Interviewer: How does a binder cover a surface that mixes large aromatic and aliphatic side chains with charged ones? That is the problem at this site on a Transposase Tn5 dimerisation domain-containing protein from Alphaproteobacteria.

The target sequence is: MIAIFCLISWRIFWLTMANRTAPAEPPRCALTKLEISLLDHIVKDREPCSQKTLSHYLVKIARLGGYLARASDPPPGNTVMWRGMTRLTDITLGAVTMANICG

The starting design, an 83-residue minibinder, is: SKEEIERKASFFSLFQKIFEKIMEIASGNSSPSTIRELREAAEELQELMEEAEEEGEEEGSPVNVLATNQAEGQLNFVRRLLQ

Folding the sequences together gives this model.
Amino acid sequence: MIAIFCLISWRIFWLTMANRTAPAEPPRCALTKLEISLLDHIVKDREPCSQKTLSHYLVKIARLGGYLARASDPPPGNTVMWRGMTRLTDITLGAVTMANICG
Amino acid sequence: SKEEIERKASFFSLFQKIFEKIMEIASGNSSPSTIRELREAAEELQELMEEAEEEGEEEGSPVNVLATNQAEGQLNFVRRLLQ
Repeated sequence: MIAIFCLISWRIFWLTMANRTAPAEPPRCALTKLEISLLDHIVKDREPCSQKTLSHYLVKIARLGGYLARASDPPPGNTVMWRGMTRLTDITLGAVTMANICG
Repeated sequence: SKEEIERKASFFSLFQKIFEKIMEIASGNSSPSTIRELREAAEELQELMEEAEEEGEEEGSPVNVLATNQAEGQLNFVRRLLQ
């Protein structure tokens, strides 16, 4: 079992638990500043949002993974969260790599 | 390397311990010893992150990025929980 799969699993598990416990809290309680910034750039809000809570950003992660987020849809499942988190991880690595090159 | 393997194992051990202590508190078991153990685990995790940075681990390593993101997330959660 490779460490990357384990770490992605921990990320998803942790975010899911934090969201169940504190969905209305600021997203920094479980997400890094970089992750929040990347999600805001890549996954645009459909409507203006006055509350950028942890649950708001978990929906963005799920949307990155293919979650449609229609009003009648159930909460995001494991498949879209896994895809979304994997994609966010790749994007984060790219951002970190570029920052390190520029120094 | 041996140090890299040990660091990964330490991260996973602390992730698990912190989660378990948070679940104890969430279930109503907020005894002084549970809170102390949570604080100690969080301090160990902070030190582990600092050691990883000081040892000059491979720049842009996926494992380092993911471990650091998880660790930072847990530490921020613990900080807010224990206020």

Designer: It needs to bury the greasy groups while leaving the charges with partners or water. The binder's first helix lies against target W10 and W14, and its third runs from target I4 and L93 toward the charged E25 and R28. All the structures and binding outcomes here are computed predictions, and none is a measurement.

Interviewer: The first round is F12M, in the binder's first helix. Is it a neutral change as far as binding goes?

Designer: No, it's predicted to be beneficial. Methionine touches the same target residues as phenylalanine, C6, L7 and W10, so the contacts don't explain the gain, though a flexible chain may settle among them more easily. This design becomes the parent, the best so far, on which the next mutation is made.

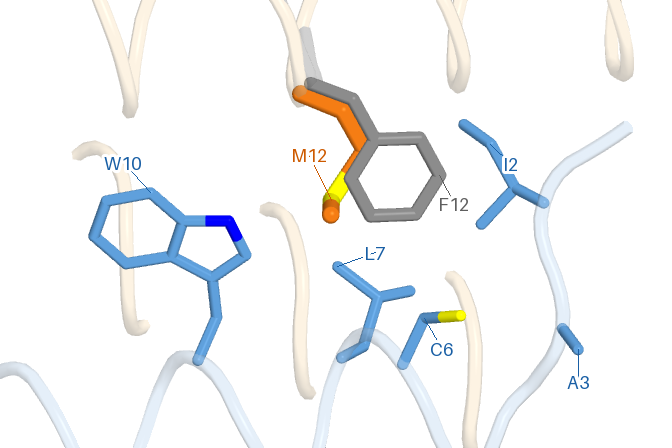
F12M beside target C6, L7 and W10, with the old side chain gray, the new one orange and target residues blue. Throughout, dashed lines are the polar contacts of just the one model drawn; a bond that most other predictions lack is treated as absent in the text.

Interviewer: Were the binder to carry G73V, in its third helix, how would it fare relative to the parent?

Designer: Likely better. Glycine only grazes target W14, C29 and A30, whereas valine rests against W14, A30 and L31. It probably fills space that glycine leaves empty, and replacing glycine may also steady the helix. The parent now carries M12 and V73.

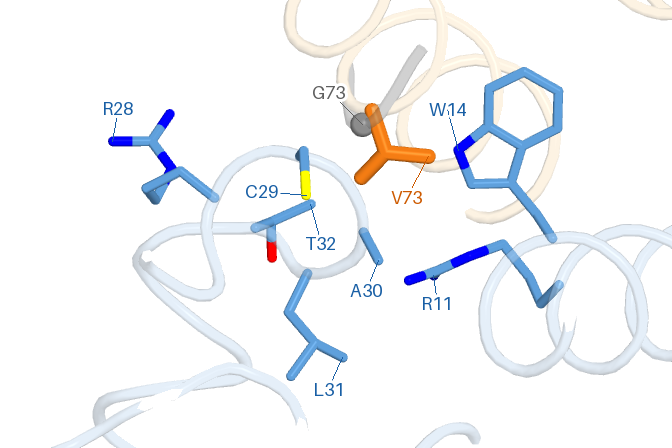
G73V with target W14, C29, A30 and L31.

Interviewer: Is binding enhanced by Q16P, in the first helix?

Designer: No, it's predicted to be diminished. Proline makes fuller contact with target W10 than glutamine does, but binder M12 loses target C6. Proline lacks the backbone NH that a helix uses for hydrogen bonding, so distortion is a plausible cost. Q16 stays.

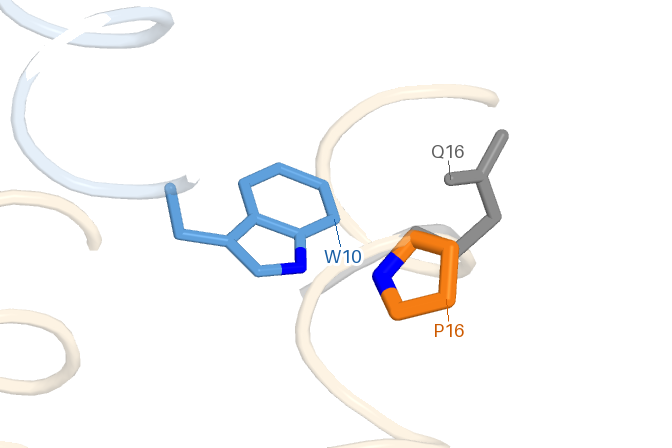
Q16P next to target W10.

Interviewer: Is V73F worth pursuing for binding?

Designer: No, its predicted binding is far worse. The ring keeps target A30 and L31 and reaches R11, C29 and T32, but gives up W14. Nearby, binder E72 loses its salt bridge to target R28, and binder N76 its hydrogen bond to that residue's backbone. I infer that a space suited to valine can't take a ring without displacing its neighbors.

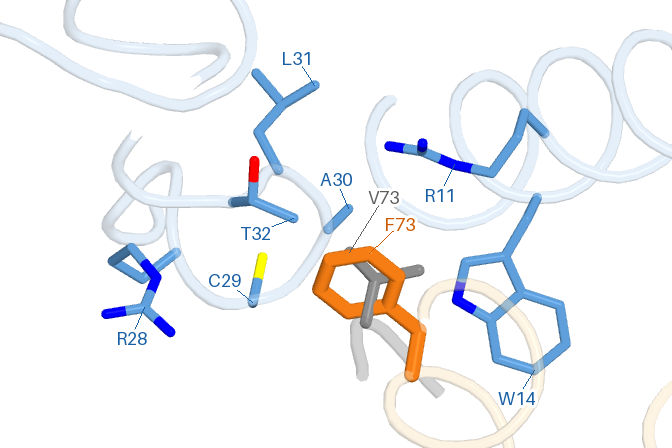
V73F among target R11, W14, R28, A30, L31 and T32.

Interviewer: Is V65I, in the third helix, a neutral change?

Designer: Yes, about neutral in the prediction. Both side chains lie against target L93 and V96, so the extra carbon finds no new partner. The parent keeps valine.

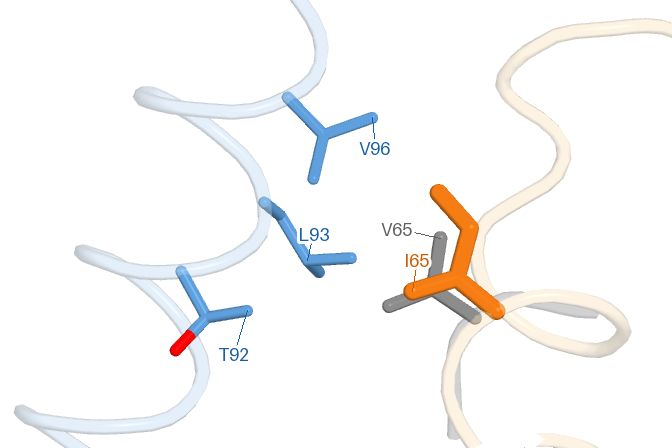
V65I with target T92, L93 and V96.

Interviewer: How would the binder fare with F77L, farther along that helix?

Designer: Likely on par with the parent. Phenylalanine touches target W14, M17, A18 and C29, and leucine retains only W14. Polar links to target E25 and R28 also go, while binder Q16 and V65 gain packing, which may compensate. F77 stays.

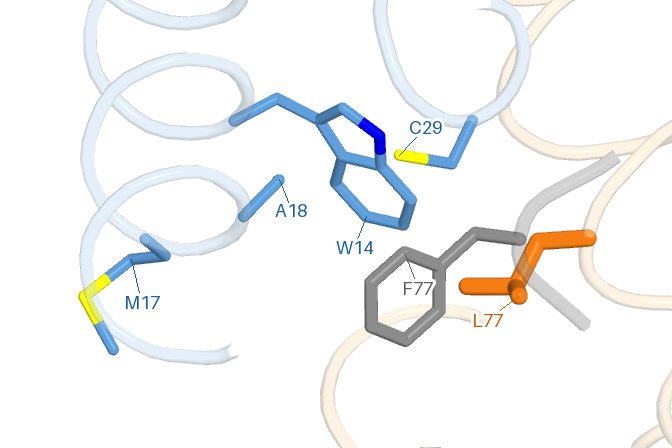
F77L with target W14, M17, A18 and C29.

Interviewer: Does F15W, in the first helix, enhance binding?

Designer: No, computed binding is greatly diminished. Tryptophan keeps the contact with target W10 and adds L7, but binder M12 and A67 both lose their hold on L7. The larger ring seems to intrude on packing that other residues already supply.

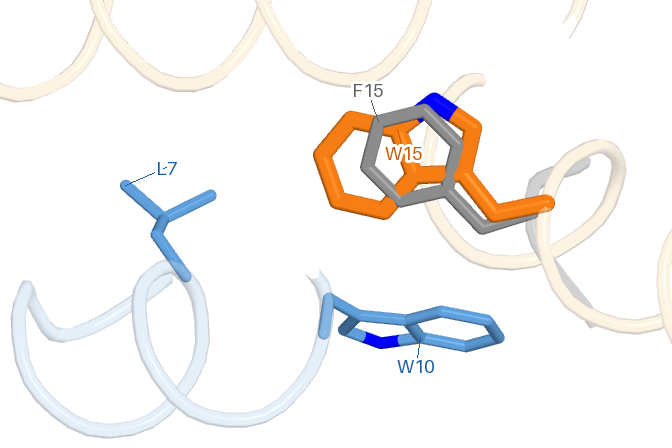
F15W beside target L7 and W10.

Interviewer: Is Q74M, in the third helix, worth pursuing?

Designer: No, it's expected to bind worse. Glutamine sits against target W14, and methionine touches both W14 and W10. Sulfur often packs well against aromatic rings, and no contact is lost, so the contacts leave this result unexplained.

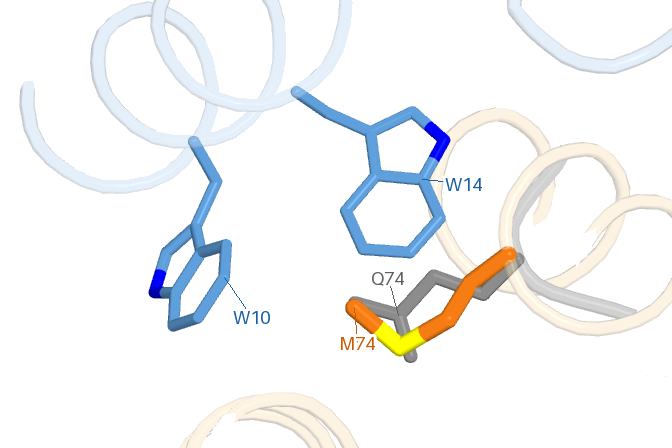
Q74M with target W10 and W14.

Interviewer: Is I18E, in the first helix, neutral for binding?

Designer: No, it's predicted to be severely detrimental. Isoleucine only brushes target W14, and the mutant can't be placed reliably on the target, so there are no new contacts to interpret. One possibility is that isoleucine supports the binder's own hydrophobic packing, where a charge would be costly.

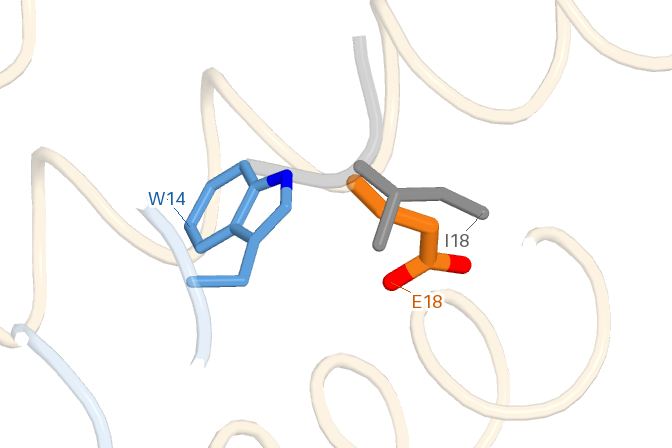
I18E near target W14.

Interviewer: Were the binder to carry Q70L, in the middle of its third helix, how would it compare?

Designer: Likely far worse than the parent. Leucine lies against target W10 and R11 just as glutamine does, so the contacts offer no clear cause. A polar amide may be a better neighbor for the arginine's charge than a hydrocarbon is.

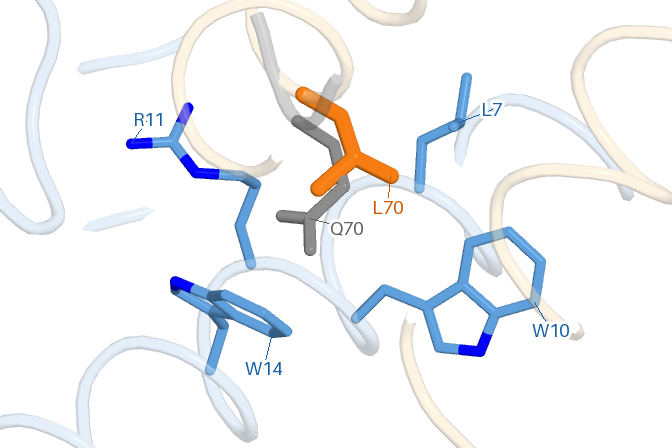
Q70L among target L7, W10, R11 and W14.

Interviewer: Is binding enhanced by N69Q, one position earlier?

Designer: No, it's essentially unaltered in the prediction. The longer amide keeps its contact with target T32 and adds hydrogen bonds to R11 and E35. Such bonds replace bonds to water and restrain a flexible side chain, which may cancel their benefit. The parent still carries just F12M and G73V.

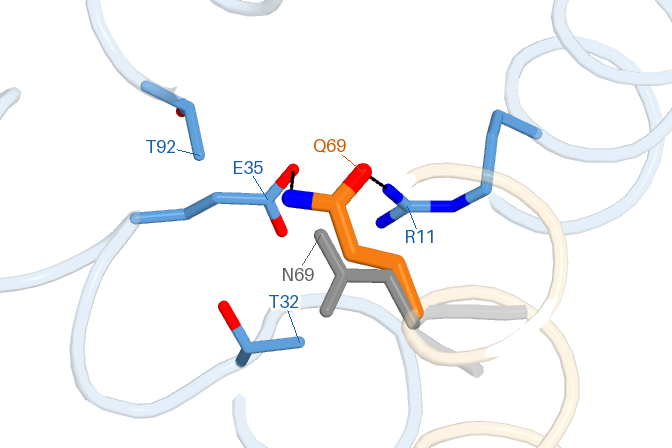
N69Q with target R11, T32 and E35.

Interviewer: Is A26R, in the first helix, worth pursuing?

Designer: Yes, it's predicted to bind far better. Alanine has no lasting contact with the target, while arginine reaches target T21, lies against it and hydrogen bonds to its backbone. Elsewhere, binder loop residue E59 gains a hydrogen bond to target N100, and some packing contacts come and go. The long side chain appears to extend the interface at its edge. R26 joins M12 and V73 in the parent.

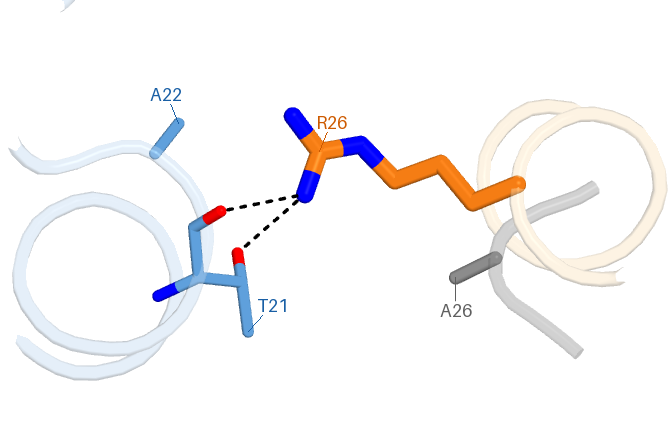
A26R beside target T21 and A22.

Interviewer: Is L66I, in the third helix, a neutral change?

Designer: No, it's computed to be strongly detrimental. Isoleucine keeps target L7, I8 and T89 and adds I4 and R11, yet the hydrogen bonds from binder R26 and E59 disappear. Branching closer to the backbone may shift how the helix sits, with effects well beyond the mutation.

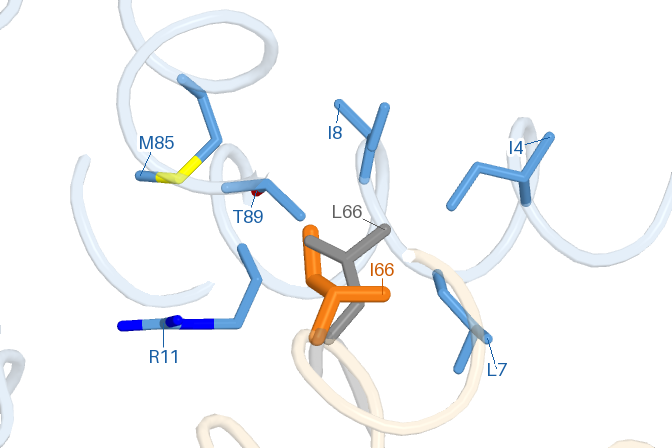
L66I among target I4, L7, I8, R11 and T89.

Interviewer: How would the binder fare with R80Y, near the end of that helix?

Designer: Likely far worse than the parent. Arginine forms a salt bridge with target E25 and rests on P26 and C29. Tyrosine touches A22 and E25 but has no positive charge to offer, and binder R26 also loses its hydrogen bond. Those two polar losses probably contribute.

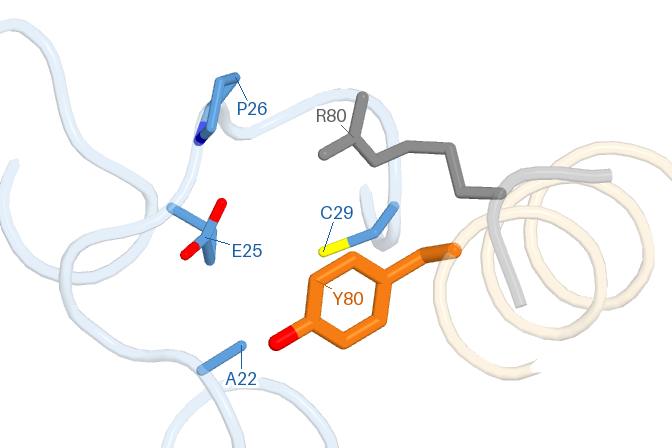
R80Y with target A22, E25, P26 and C29.

Interviewer: Does R80F enhance binding?

Designer: No, predicted binding is diminished, though less than with tyrosine. Phenylalanine touches target A22, E25 and C29, and again both the salt bridge and binder R26's hydrogen bond are missing. Keeping C29 might soften the loss, but neither ring seems to replace the charge pair. R80 stays.

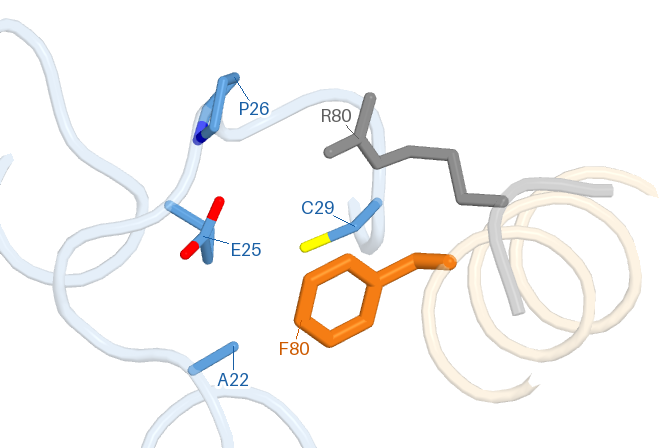
R80F with target A22, E25, P26 and C29.

Interviewer: Is Q70F worth pursuing?

Designer: No, it's expected to bind far worse. In the present parent, glutamine touches target W10, R11 and W14 and hydrogen bonds to R11. Phenylalanine keeps those neighbors but can't make that bond, and the bonds from binder R26 and E59 go too. Aromatic surroundings don't necessarily call for another ring.

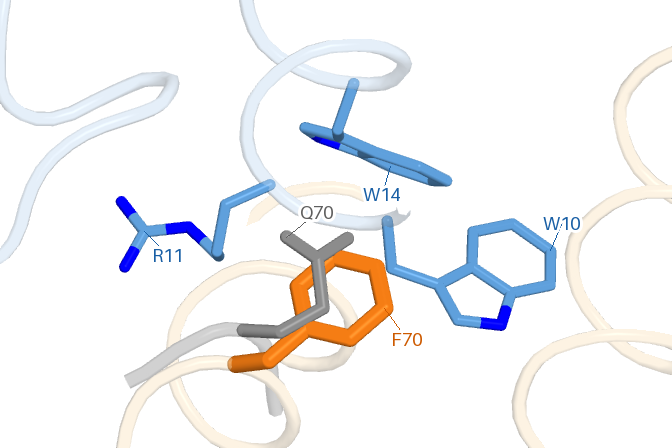
Q70F beside target W10, R11 and W14.

Interviewer: Is Q70A neutral as far as binding goes?

Designer: No, it's predicted to be highly detrimental. Alanine touches only target R11, giving up the hydrogen bond and both tryptophans. With leucine and phenylalanine also faring badly, I infer that this position needs glutamine's reach and polarity together.

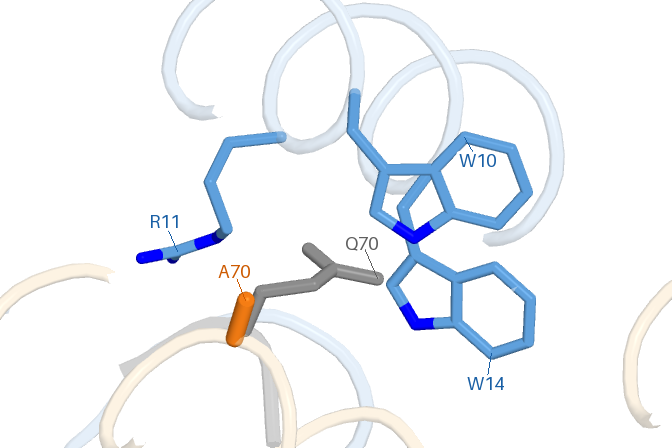
Q70A beside target W10, R11 and W14.

Interviewer: Which design comes out best overall?

Designer: The one carrying F12M, G73V and A26R. Its interface is modeled with confidence, and it's predicted to bind far better than the starting design.

Its sequence is: SKEEIERKASFMSLFQKIFEKIMEIRSGNSSPSTIRELREAAEELQELMEEAEEEGEEEGSPVNVLATNQAEVQLNFVRRLLQ

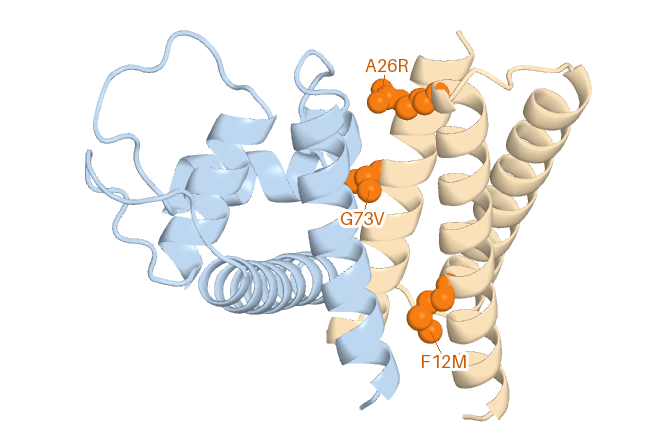
The final complex, with the target pale blue, the binder pale orange and the side chains from F12M, G73V and A26R as orange spheres.

Interviewer: So what does this target want from a binder?

Designer: The predictions favor a closely fitted hydrophobic center. On the binder's first helix, M12 covers target C6 and L7, while F15 and F19 meet the aromatic patch around target W10. On the third, L66 sits against target L7, I8 and T89, and a compact valine at 73 fits beside target A30 and L31. There is some latitude at binder positions 65 and 77, where isoleucine and leucine, respectively, do about as well as the originals.

They also favor particular polar partners: glutamine at binder position 70 for target R11, arginine at 80 for target E25, and arginine at 26 to reach the backbone of target T21.

They argue against larger rings at binder positions 15 and 73, proline at 16, glutamate at 18, isoleucine at 66, methionine at 74, nonpolar replacements at 70 and aromatic ones at 80. Several of those touch more target residues and still lower predicted binding, so an added contact has to be weighed against the packing and polar bonds it disturbs.